The target was a bacterial putative esterase.

Target sequence: MGHIGIEFIEKGSDFLRATLPVDQRTVQPMGILHGGASVVLAETLGSVASHLAIDDTHYAVGLEINANHIKSAREGLVTGMVTTVHLGKRTHVWDISIRNGKNQLICVSRLTMAILVVS

Starting nanobody, numbered sequentially along the chain: EVQLVESGGGLVQPGGSLRLSCAASGFLFSSGIMGWFRQAPGQEREFVAWIDNNGSLTYYSDSAKGRFTISRDNAKNTVYLQMNSLKPEDTGVYFCAKLRLYTREREPYLSWGQGTQVTVSS

Predicted structure:
Amino acid sequence: MGHIGIEFIEKGSDFLRATLPVDQRTVQPMGILHGGASVVLAETLGSVASHLAIDDTHYAVGLEINANHIKSAREGLVTGMVTTVHLGKRTHVWDISIRNGKNQLICVSRLTMAILVVS
Amino acid sequence: EVQLVESGGGLVQPGGSLRLSCAASGFLFSSGIMGWFRQAPGQEREFVAWIDNNGSLTYYSDSAKGRFTISRDNAKNTVYLQMNSLKPEDTGVYFCAKLRLYTREREPYLSWGQGTQVTVSS
């Protein structure tokens, strides 16, 4: 997260936004943003969002994530935005979109978090 | 019931430093997203910084970035704000908060402490 340069830039009432640099830490050998780095950004956004939304005695852990990689990115920053799909008692579902500086879609992702009670 | 108790405020000269502490109880601290806010007389509370539940991600207001550092110790249930290069504009009551994302099913909810006074003047 912090090691690959994820930076939160905005917290709204029902969304979060964060950036990820496209550089030596995040590119695959051909110089294109690694799909795995996009998934790390998406899961980071969803995990923080769940921890902002859960009851005081609960915690959230990742259960499932999927991602579709749309356009390549070779430089600059990409911006992820997480919004709510479902806030249940035992599961949260988050929608994440990741876009480049021209607002073109780089990745779409759906994340499911399991909501657990500390016994 | 969330309980937050701030300490470490005081009077300091411009350019000085203070470290604020916030002792937390009544919730699973290691799952809580924590933040600091401040309020000058006659003004609304304004955001200063927040930190994620495990301490790996932080976010700062423009006025705090570069001068203030938020941190946490989950073993001690405590969140900190290190304030350096203090200016008269930093004067106010500083509040620790447990943050929440506003949702349709809940009122916006921030649990607040009572605050600690920081005064920056010669």
């Amino acid at each position: 997260m912090g090691h690959i340069g994820i930076e939160f830039i905005e917290k709204g009432s029902d969304f979060l936004r964060a950036t990820l640099p496209v550089d030596q830490r995040t590119v695959q050998p051909m110089g294109i943003l690694h799909g795995g780095a996009s998934v790390v950004l998406a899961e980071t956004l969803g995990s923080v969002a769940s921890h902002l939304a859960i009851d005081d005695t609960h915690y959230a852990v990742g259960l499932e994530i999927n991602a579709n990689h749309i356009k390549s990115a070779r430089e600059g920053l990409v911006t992820g935005m997480v919004t709510t799909v479902h806030l249940g008692k035992r599961t949260h579902v988050w929608d994440i979109s990741i876009r480049n500086g021209k607002n073109q879609l780089i990745c779409v992702s759906r994340l499911t978090m399991a909501i657990l009670v500390v016994s | 019931e969330v309980q937050l108790v701030e300490s470490g405020g005081g009077l300091v000269q411009p350019g000085g430093s203070l470290r604020l502490s916030c002792a937390a109880s009544g919730f699973l601290f290691s799952s809580g997203i924590m933040g600091w806010f401040r309020q000058a007389p006659g003004q609304e509370r304004e955001f200063v910084a927040w930190i994620d539940n495990n301490g790996s991600l932080t976010y700062y207001s423009d006025s705090a970035k570069g001068r203030f550092t938020i941190s946490r110790d989950n073993a001690k249930n405590t969140v900190y704000l290190q304030m350096n290069s203090l200016k008269p504009e930093d004067t106010g009551v500083y509040f620790c908060a447990k943050l929440r994302l506003y949702t349709r099913e809940r009122e916006p909810y921030l649990s607040w402490g009572q605050g600690t006074q920081v005064t920056v003047s010669s």

Every structure and outcome described here reflects how a prediction model saw the interface, and none was measured in the laboratory.

## Round 1: positions 31, 100 and 102

With arginine in place of Ser31, leucine in place of Arg100 and glycine in place of Tyr102, the nanobody ranked far lower than the start, which remained the working design. Ser31 had hydrogen-bonded to the backbone of target His58, Arg100 had formed a salt bridge with target Asp56, and Tyr102 had rested against target Ser13. The variant could not be placed reliably, and no single substitution could be blamed.

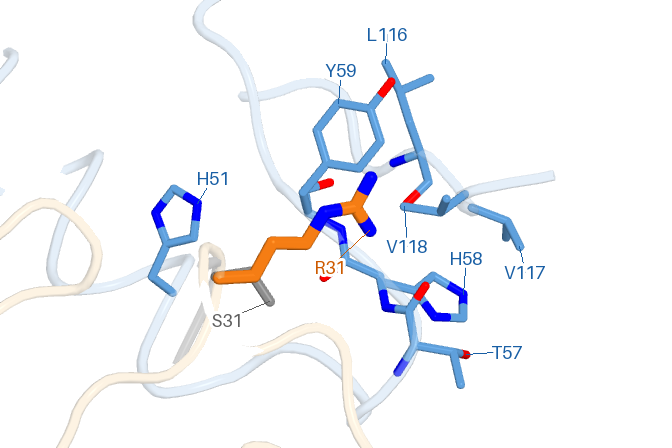
Arginine (orange) in place of Ser31 (gray), overlaid on the earlier pose, with target residues including His58 and Tyr59 in blue. Here and below, any dashes link polar atoms that lie close in one sampled model; some don't hold up in repeat predictions, and the text doesn't count them.

## Round 2: positions 28 and 33

Isoleucine in place of Leu28 and valine in place of Ile33, both in CDR1, together underperformed in silico. Leu28 had touched target Tyr59 and Val118, and Ile33 target His51 and Leu52. No dependable pose emerged, suggesting that shape mattered as well as hydrophobicity at one or both positions.

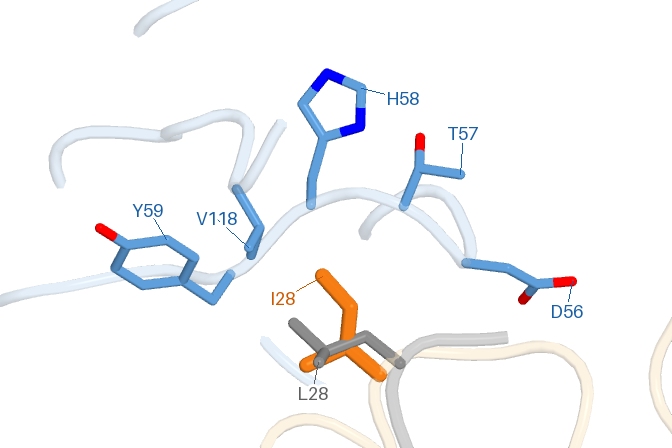
Isoleucine in place of Leu28, with target Asp56, Tyr59 and Val118.

## Round 3: positions 100, 102 and 103

A CDR3 carrying glycine in place of Arg100, serine in place of Tyr102 and phenylalanine in place of Thr103 was far inferior by the score. Glycine could not supply the charge that had paired with target Asp56, while the other two positions had lain by target Ser13, Thr103 only grazing it. The new contacts were too uncertain to interpret.

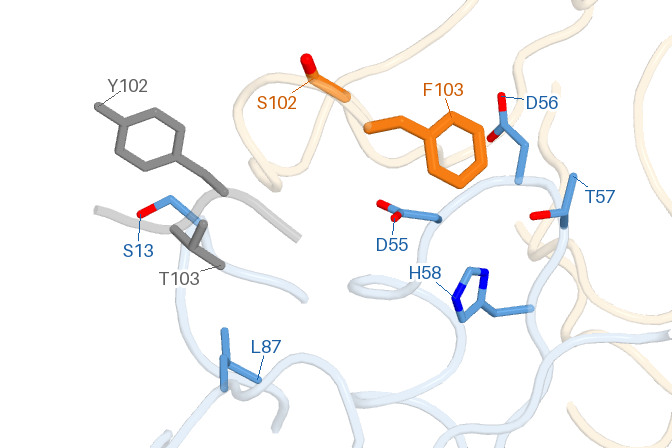
Phenylalanine in place of Thr103 and serine in place of Tyr102, overlaid on the earlier pose near target Ser13 and Asp56.

## Round 4: positions 59 and 107

Methionine in place of the binder's Tyr59, with aspartate in place of Glu107, ranked higher and gave a new working design. The CDR2 tyrosine had lain against target Phe8 and Ile9. Methionine gave up a hydrogen bond to the Ile9 backbone but kept that packing and reached target Glu10, perhaps because a flexible chain followed the strand more easily. Position 107 made no lasting contact, although its contribution could not be excluded.

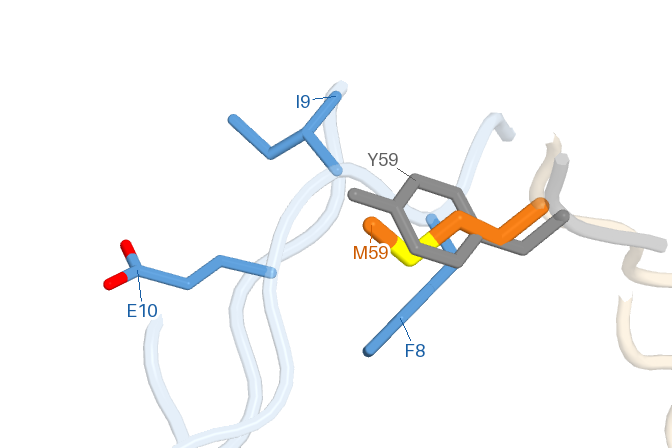
Methionine in place of binder Tyr59, with target Phe8, Ile9 and Glu10.

## Round 5: positions 100 and 101

Given methionine in place of Arg100 and tyrosine in place of Leu101, the binder ranked far below the working design. Arg100 had paired with target Asp56, and Leu101 had met target Leu52 through both backbone and side chain. Lost charge or added bulk might explain why the model found no convincing arrangement.

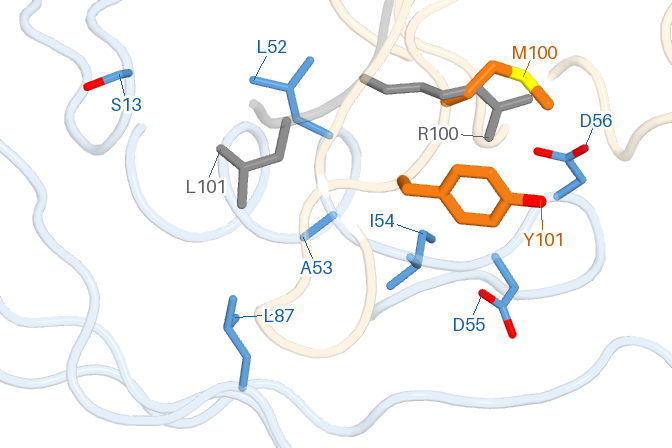
Tyrosine in place of Leu101 and methionine in place of Arg100, overlaid on the earlier pose near target Leu52 and Asp56.

## Round 6: positions 33, 57 and 100

Glycine in place of Ile33, with isoleucine in place of both Leu57 and Arg100, underperformed heavily in silico. These substitutions removed the side chain lying on target His51 and Leu52, reshaped the one on target Ile6, Glu7 and Phe8, and neutralized a partner of target Asp56. Their effects could not be separated, and the pose was unresolved.

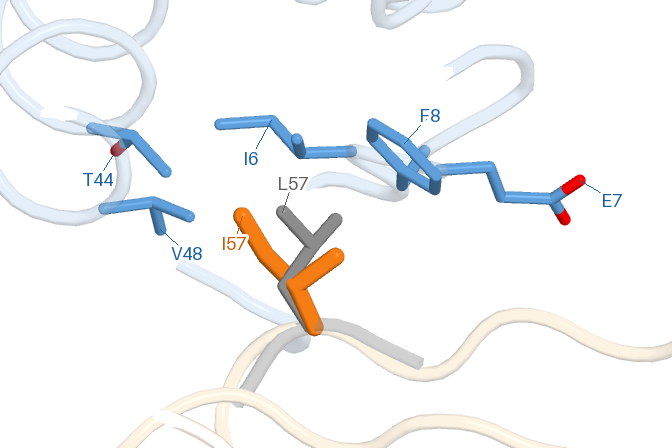
Isoleucine in place of Leu57, overlaid on the earlier pose near target Ile6, Glu7 and Phe8.

## Round 7: position 27

Asparagine in place of Phe27 ranked far lower. The CDR1 ring had leaned on target Asp56, and without it the binder had no trustworthy placement. So modest a contact hardly explained the drop, though the ring may also have supported its own loop.

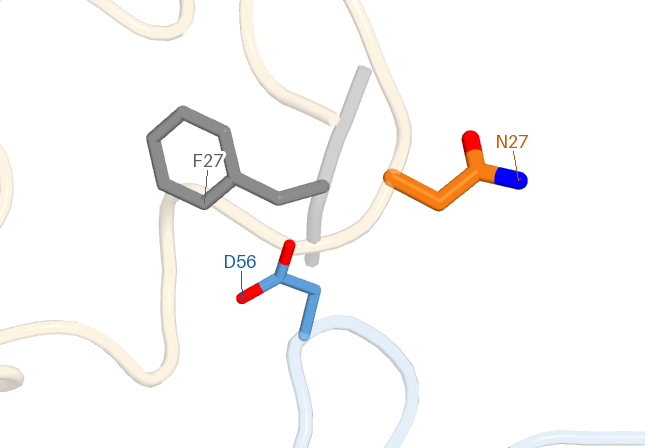
Asparagine in place of Phe27, overlaid on the earlier pose beside target Asp56.

## Round 8: positions 28 and 102

The pairing of arginine in place of Leu28 with histidine in place of Tyr102 was greatly inferior by the score. Leu28 had made a backbone hydrogen bond with target Asp56 while covering target Tyr59 and Val118, a patch probably ill suited to a charged group. The prediction was too unsure to show this, and the change beside target Ser13 may also have mattered.

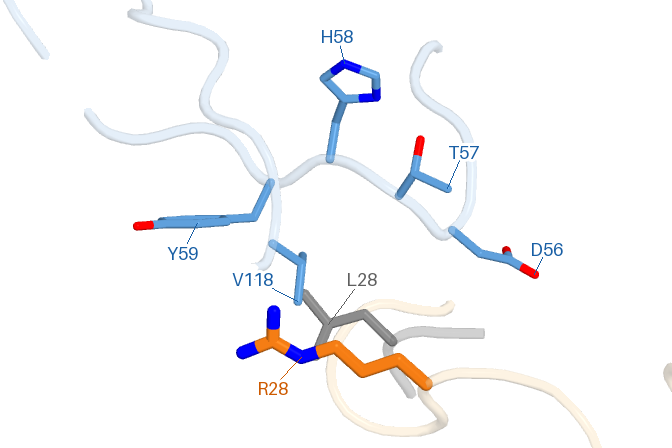
Arginine in place of Leu28, with target Asp56, Tyr59 and Val118.

## Round 9: position 101

Glycine in place of Leu101 outperformed the working design in silico and was carried forward. Side-chain contact with target Leu52 disappeared, but the backbone hydrogen bond survived. Binder Leu99 now met target Lys11, and Tyr102 exchanged its packing against target Ser13 for contact with Phe15 and a hydrogen bond to the Leu16 backbone. Glycine's small size and flexibility plausibly let its neighbours settle closer.

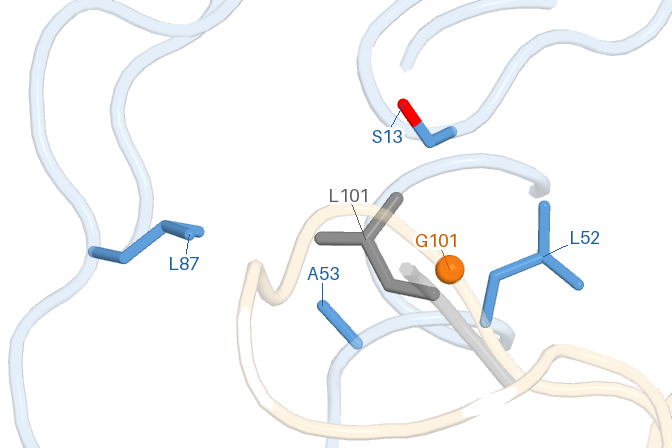
Glycine in place of Leu101, with target Ser13, Leu52 and Ala53.

## Round 10: positions 53 and 100

With glutamine in place of Asn53 and histidine in place of Arg100, the design ranked much lower. Glutamine stayed against target His51 and added hydrogen bonds to it and to Ser47. Histidine kept the backbone hydrogen bond to target Lys11 but lost the salt bridge to Asp56, a likely though unisolated cause.

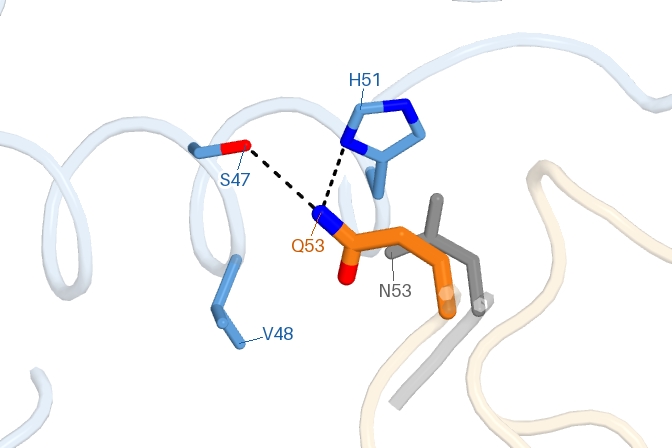
Glutamine in place of Asn53, with target Ser47, Val48 and His51.

## Round 11: position 110

Asparagine in place of Leu110 was superior by the score and entered the working design. Neither side chain engaged the target consistently. In CDR2, Ser56 gained contact with target Met1 and Leu57 with target Ile6, but the contacts did not reveal how a CDR3 substitution produced the gain.

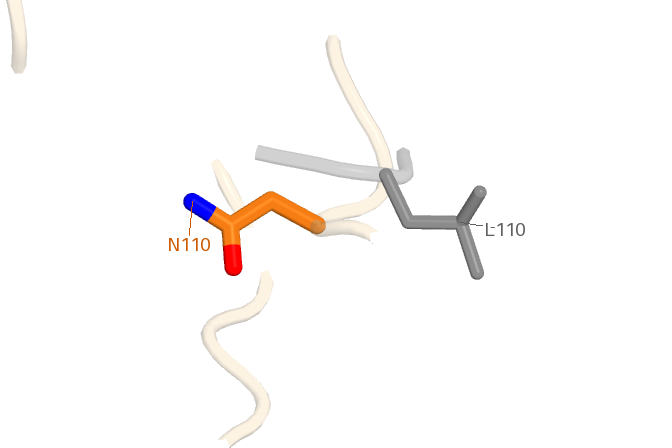
Asparagine in place of Leu110, with no target residue near enough to draw.

## Round 12: position 33

A variant with tyrosine in place of Ile33 underperformed severely in silico. Isoleucine had fitted against the target helix at His51 and Leu52, whereas tyrosine left the binder's position in doubt. Its ring was probably too large for the space.

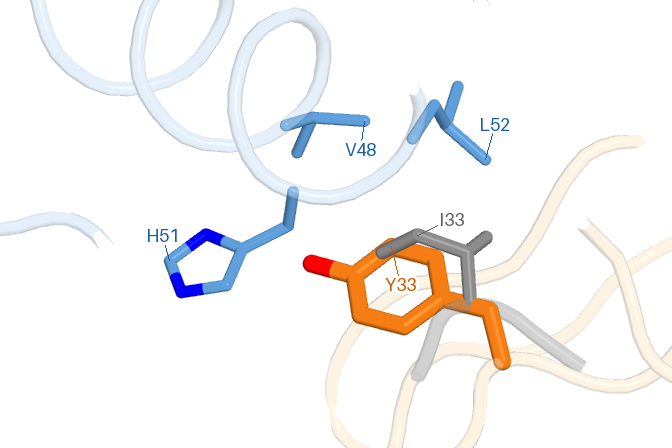
Tyrosine in place of Ile33, with target Val48, His51 and Leu52.

## Round 13: positions 33 and 99

Histidine in place of Ile33 and aspartate in place of Leu99 together ranked far lower. Histidine touched target Leu52 but no longer His51, and aspartate turned the packing against target Lys11 into a salt bridge. The binder shifted, gaining contacts through Trp50 and Asp52 while Phe27 and Leu28 lost theirs with target Asp56. The new interactions apparently could not compensate for the disturbance of CDR1.

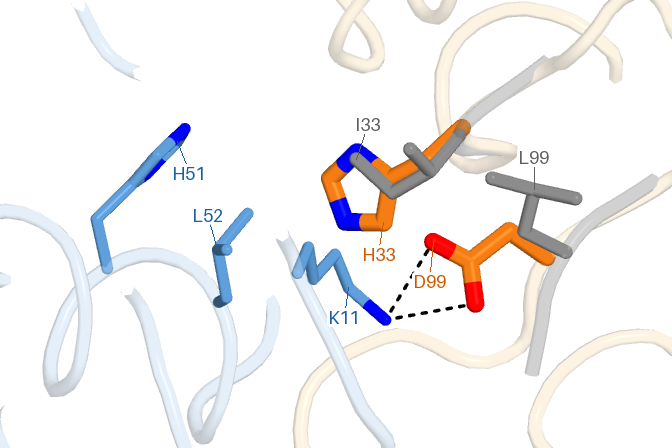
Histidine in place of Ile33 and aspartate in place of Leu99 near target Lys11, His51 and Leu52, with the old binder overlaid on the new pose.

## Round 14: position 102

Arginine in place of Tyr102 ranked about level with the working design and was not adopted. By then, tyrosine lay among target Asp14, Phe15, Leu16, Ala49, Leu52 and Trp94 and hydrogen-bonded to the backbones of Leu16 and Val82. Arginine preserved only the backbone hydrogen bond with target Ser13. New contacts from binder Arg104 to target Leu87 and Gly88 may have offset the loss, despite the like charge of target Lys89 nearby.

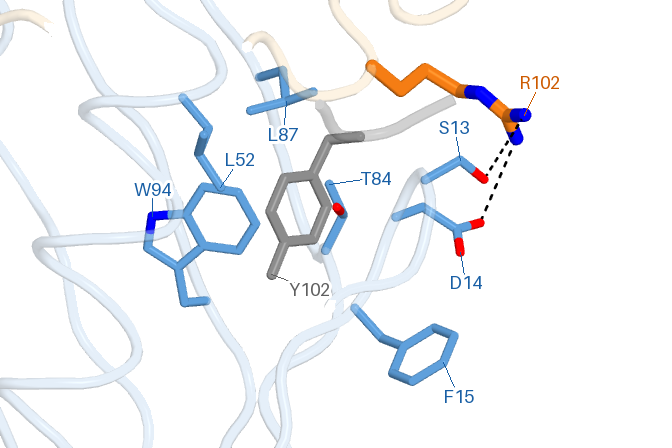
Arginine in place of Tyr102, with target Ser13, Phe15 and Trp94.

## Round 15: position 31

Phenylalanine in place of Ser31 proved far inferior by the score. Serine had sat against target Tyr59 and hydrogen-bonded to the His58 backbone. No credible complex was predicted, possibly because a bulky ring without a hydroxyl could neither fit nor bond there.

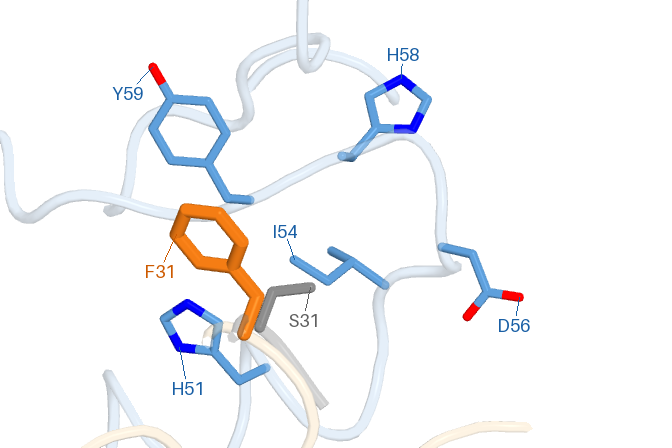
Phenylalanine in place of Ser31, with target His58 and Tyr59.

## Round 16: position 102

With asparagine in place of Tyr102, the binder ranked far lower. Asparagine merely brushed target Ser13, Asp14, Leu52 and Ala53. Although Arg100 gained contact with target Asp55, CDR1 lost its links to target Asp56 and His58. Unlike arginine, this short polar residue seemed unable to support the wider interface.

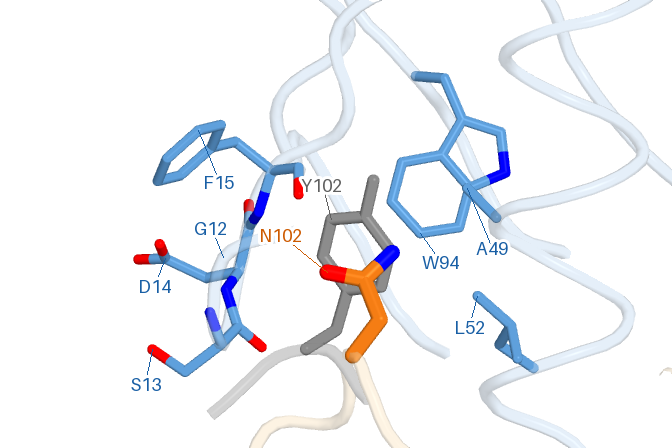
Asparagine in place of Tyr102, with target Ser13, Asp14 and Leu52.

## Round 17: positions 52, 102 and 103

Valine in place of Asp52, phenylalanine in place of Tyr102 and histidine in place of Thr103 jointly outperformed the working design in silico and were kept. Where aspartate had only skimmed target Val48, valine made nonpolar contact with it and Phe8. Phenylalanine lost the hydroxyl's hydrogen bonds but retained most of the ring's packing, and histidine added a hydrogen bond to the backbone of target Ala53. Binder Trp50 also reached target Leu16. No substitution could be credited alone.

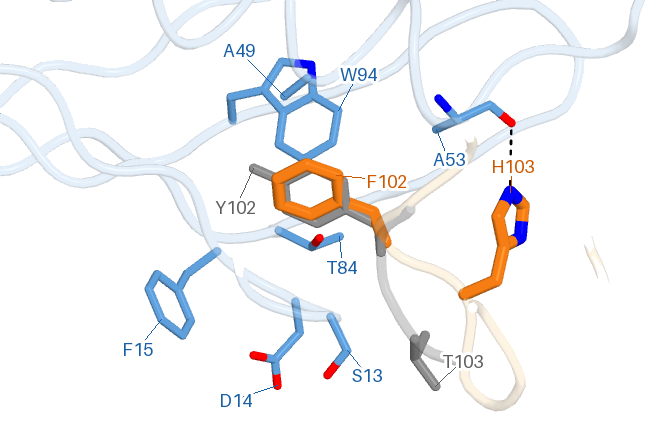
Phenylalanine in place of Tyr102 and histidine in place of Thr103, with target Phe15, Ala53 and Trp94.

## The resulting design

The design from round 17 was the best overall, ranking far higher than the start with a confidently predicted interface. It carried Val52, Met59, Gly101, Phe102, His103, Asp107 and Asn110.

Final sequence: EVQLVESGGGLVQPGGSLRLSCAASGFLFSSGIMGWFRQAPGQEREFVAWIVNNGSLTMYSDSAKGRFTISRDNAKNTVYLQMNSLKPEDTGVYFCAKLRGFHRERDPYNSWGQGTQVTVSS

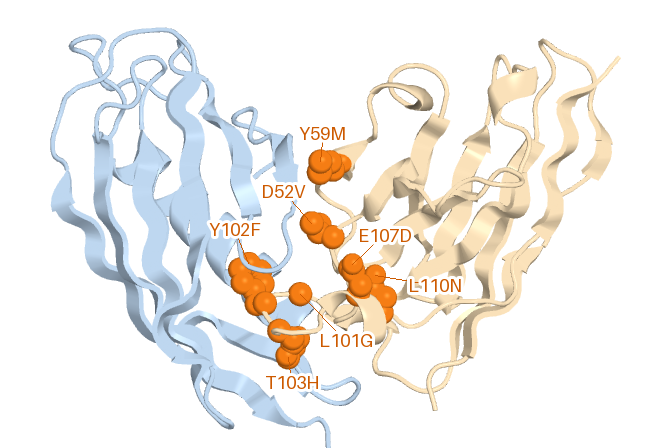
The final complex, with the target pale blue, the binder pale orange and side chains differing from the start as orange spheres.

In CDR1, the predictions favored aromatic Phe27, aliphatic Leu28 and small, polar Ser31 around target Asp56 to Tyr59, with Ile33 against the helix. In CDR2, they favored hydrophobic Trp50, Val52, Leu57 and Met59 around target Phe8, with Asn53 beside target His51. The preferred CDR3 offered positive Lys98 and Arg100 to target Asp56, Leu99 to target Lys11, glycine at 101, an aromatic ring at 102 against target Phe15 and Trp94, and His103 beside target Ala53.

They disfavored large rings at binder positions 31 and 33, and asparagine at 27 or 102, although arginine was tolerated at 102. Every variant lacking Arg100 also ranked far lower, which argued for keeping that charge even though it was never changed alone.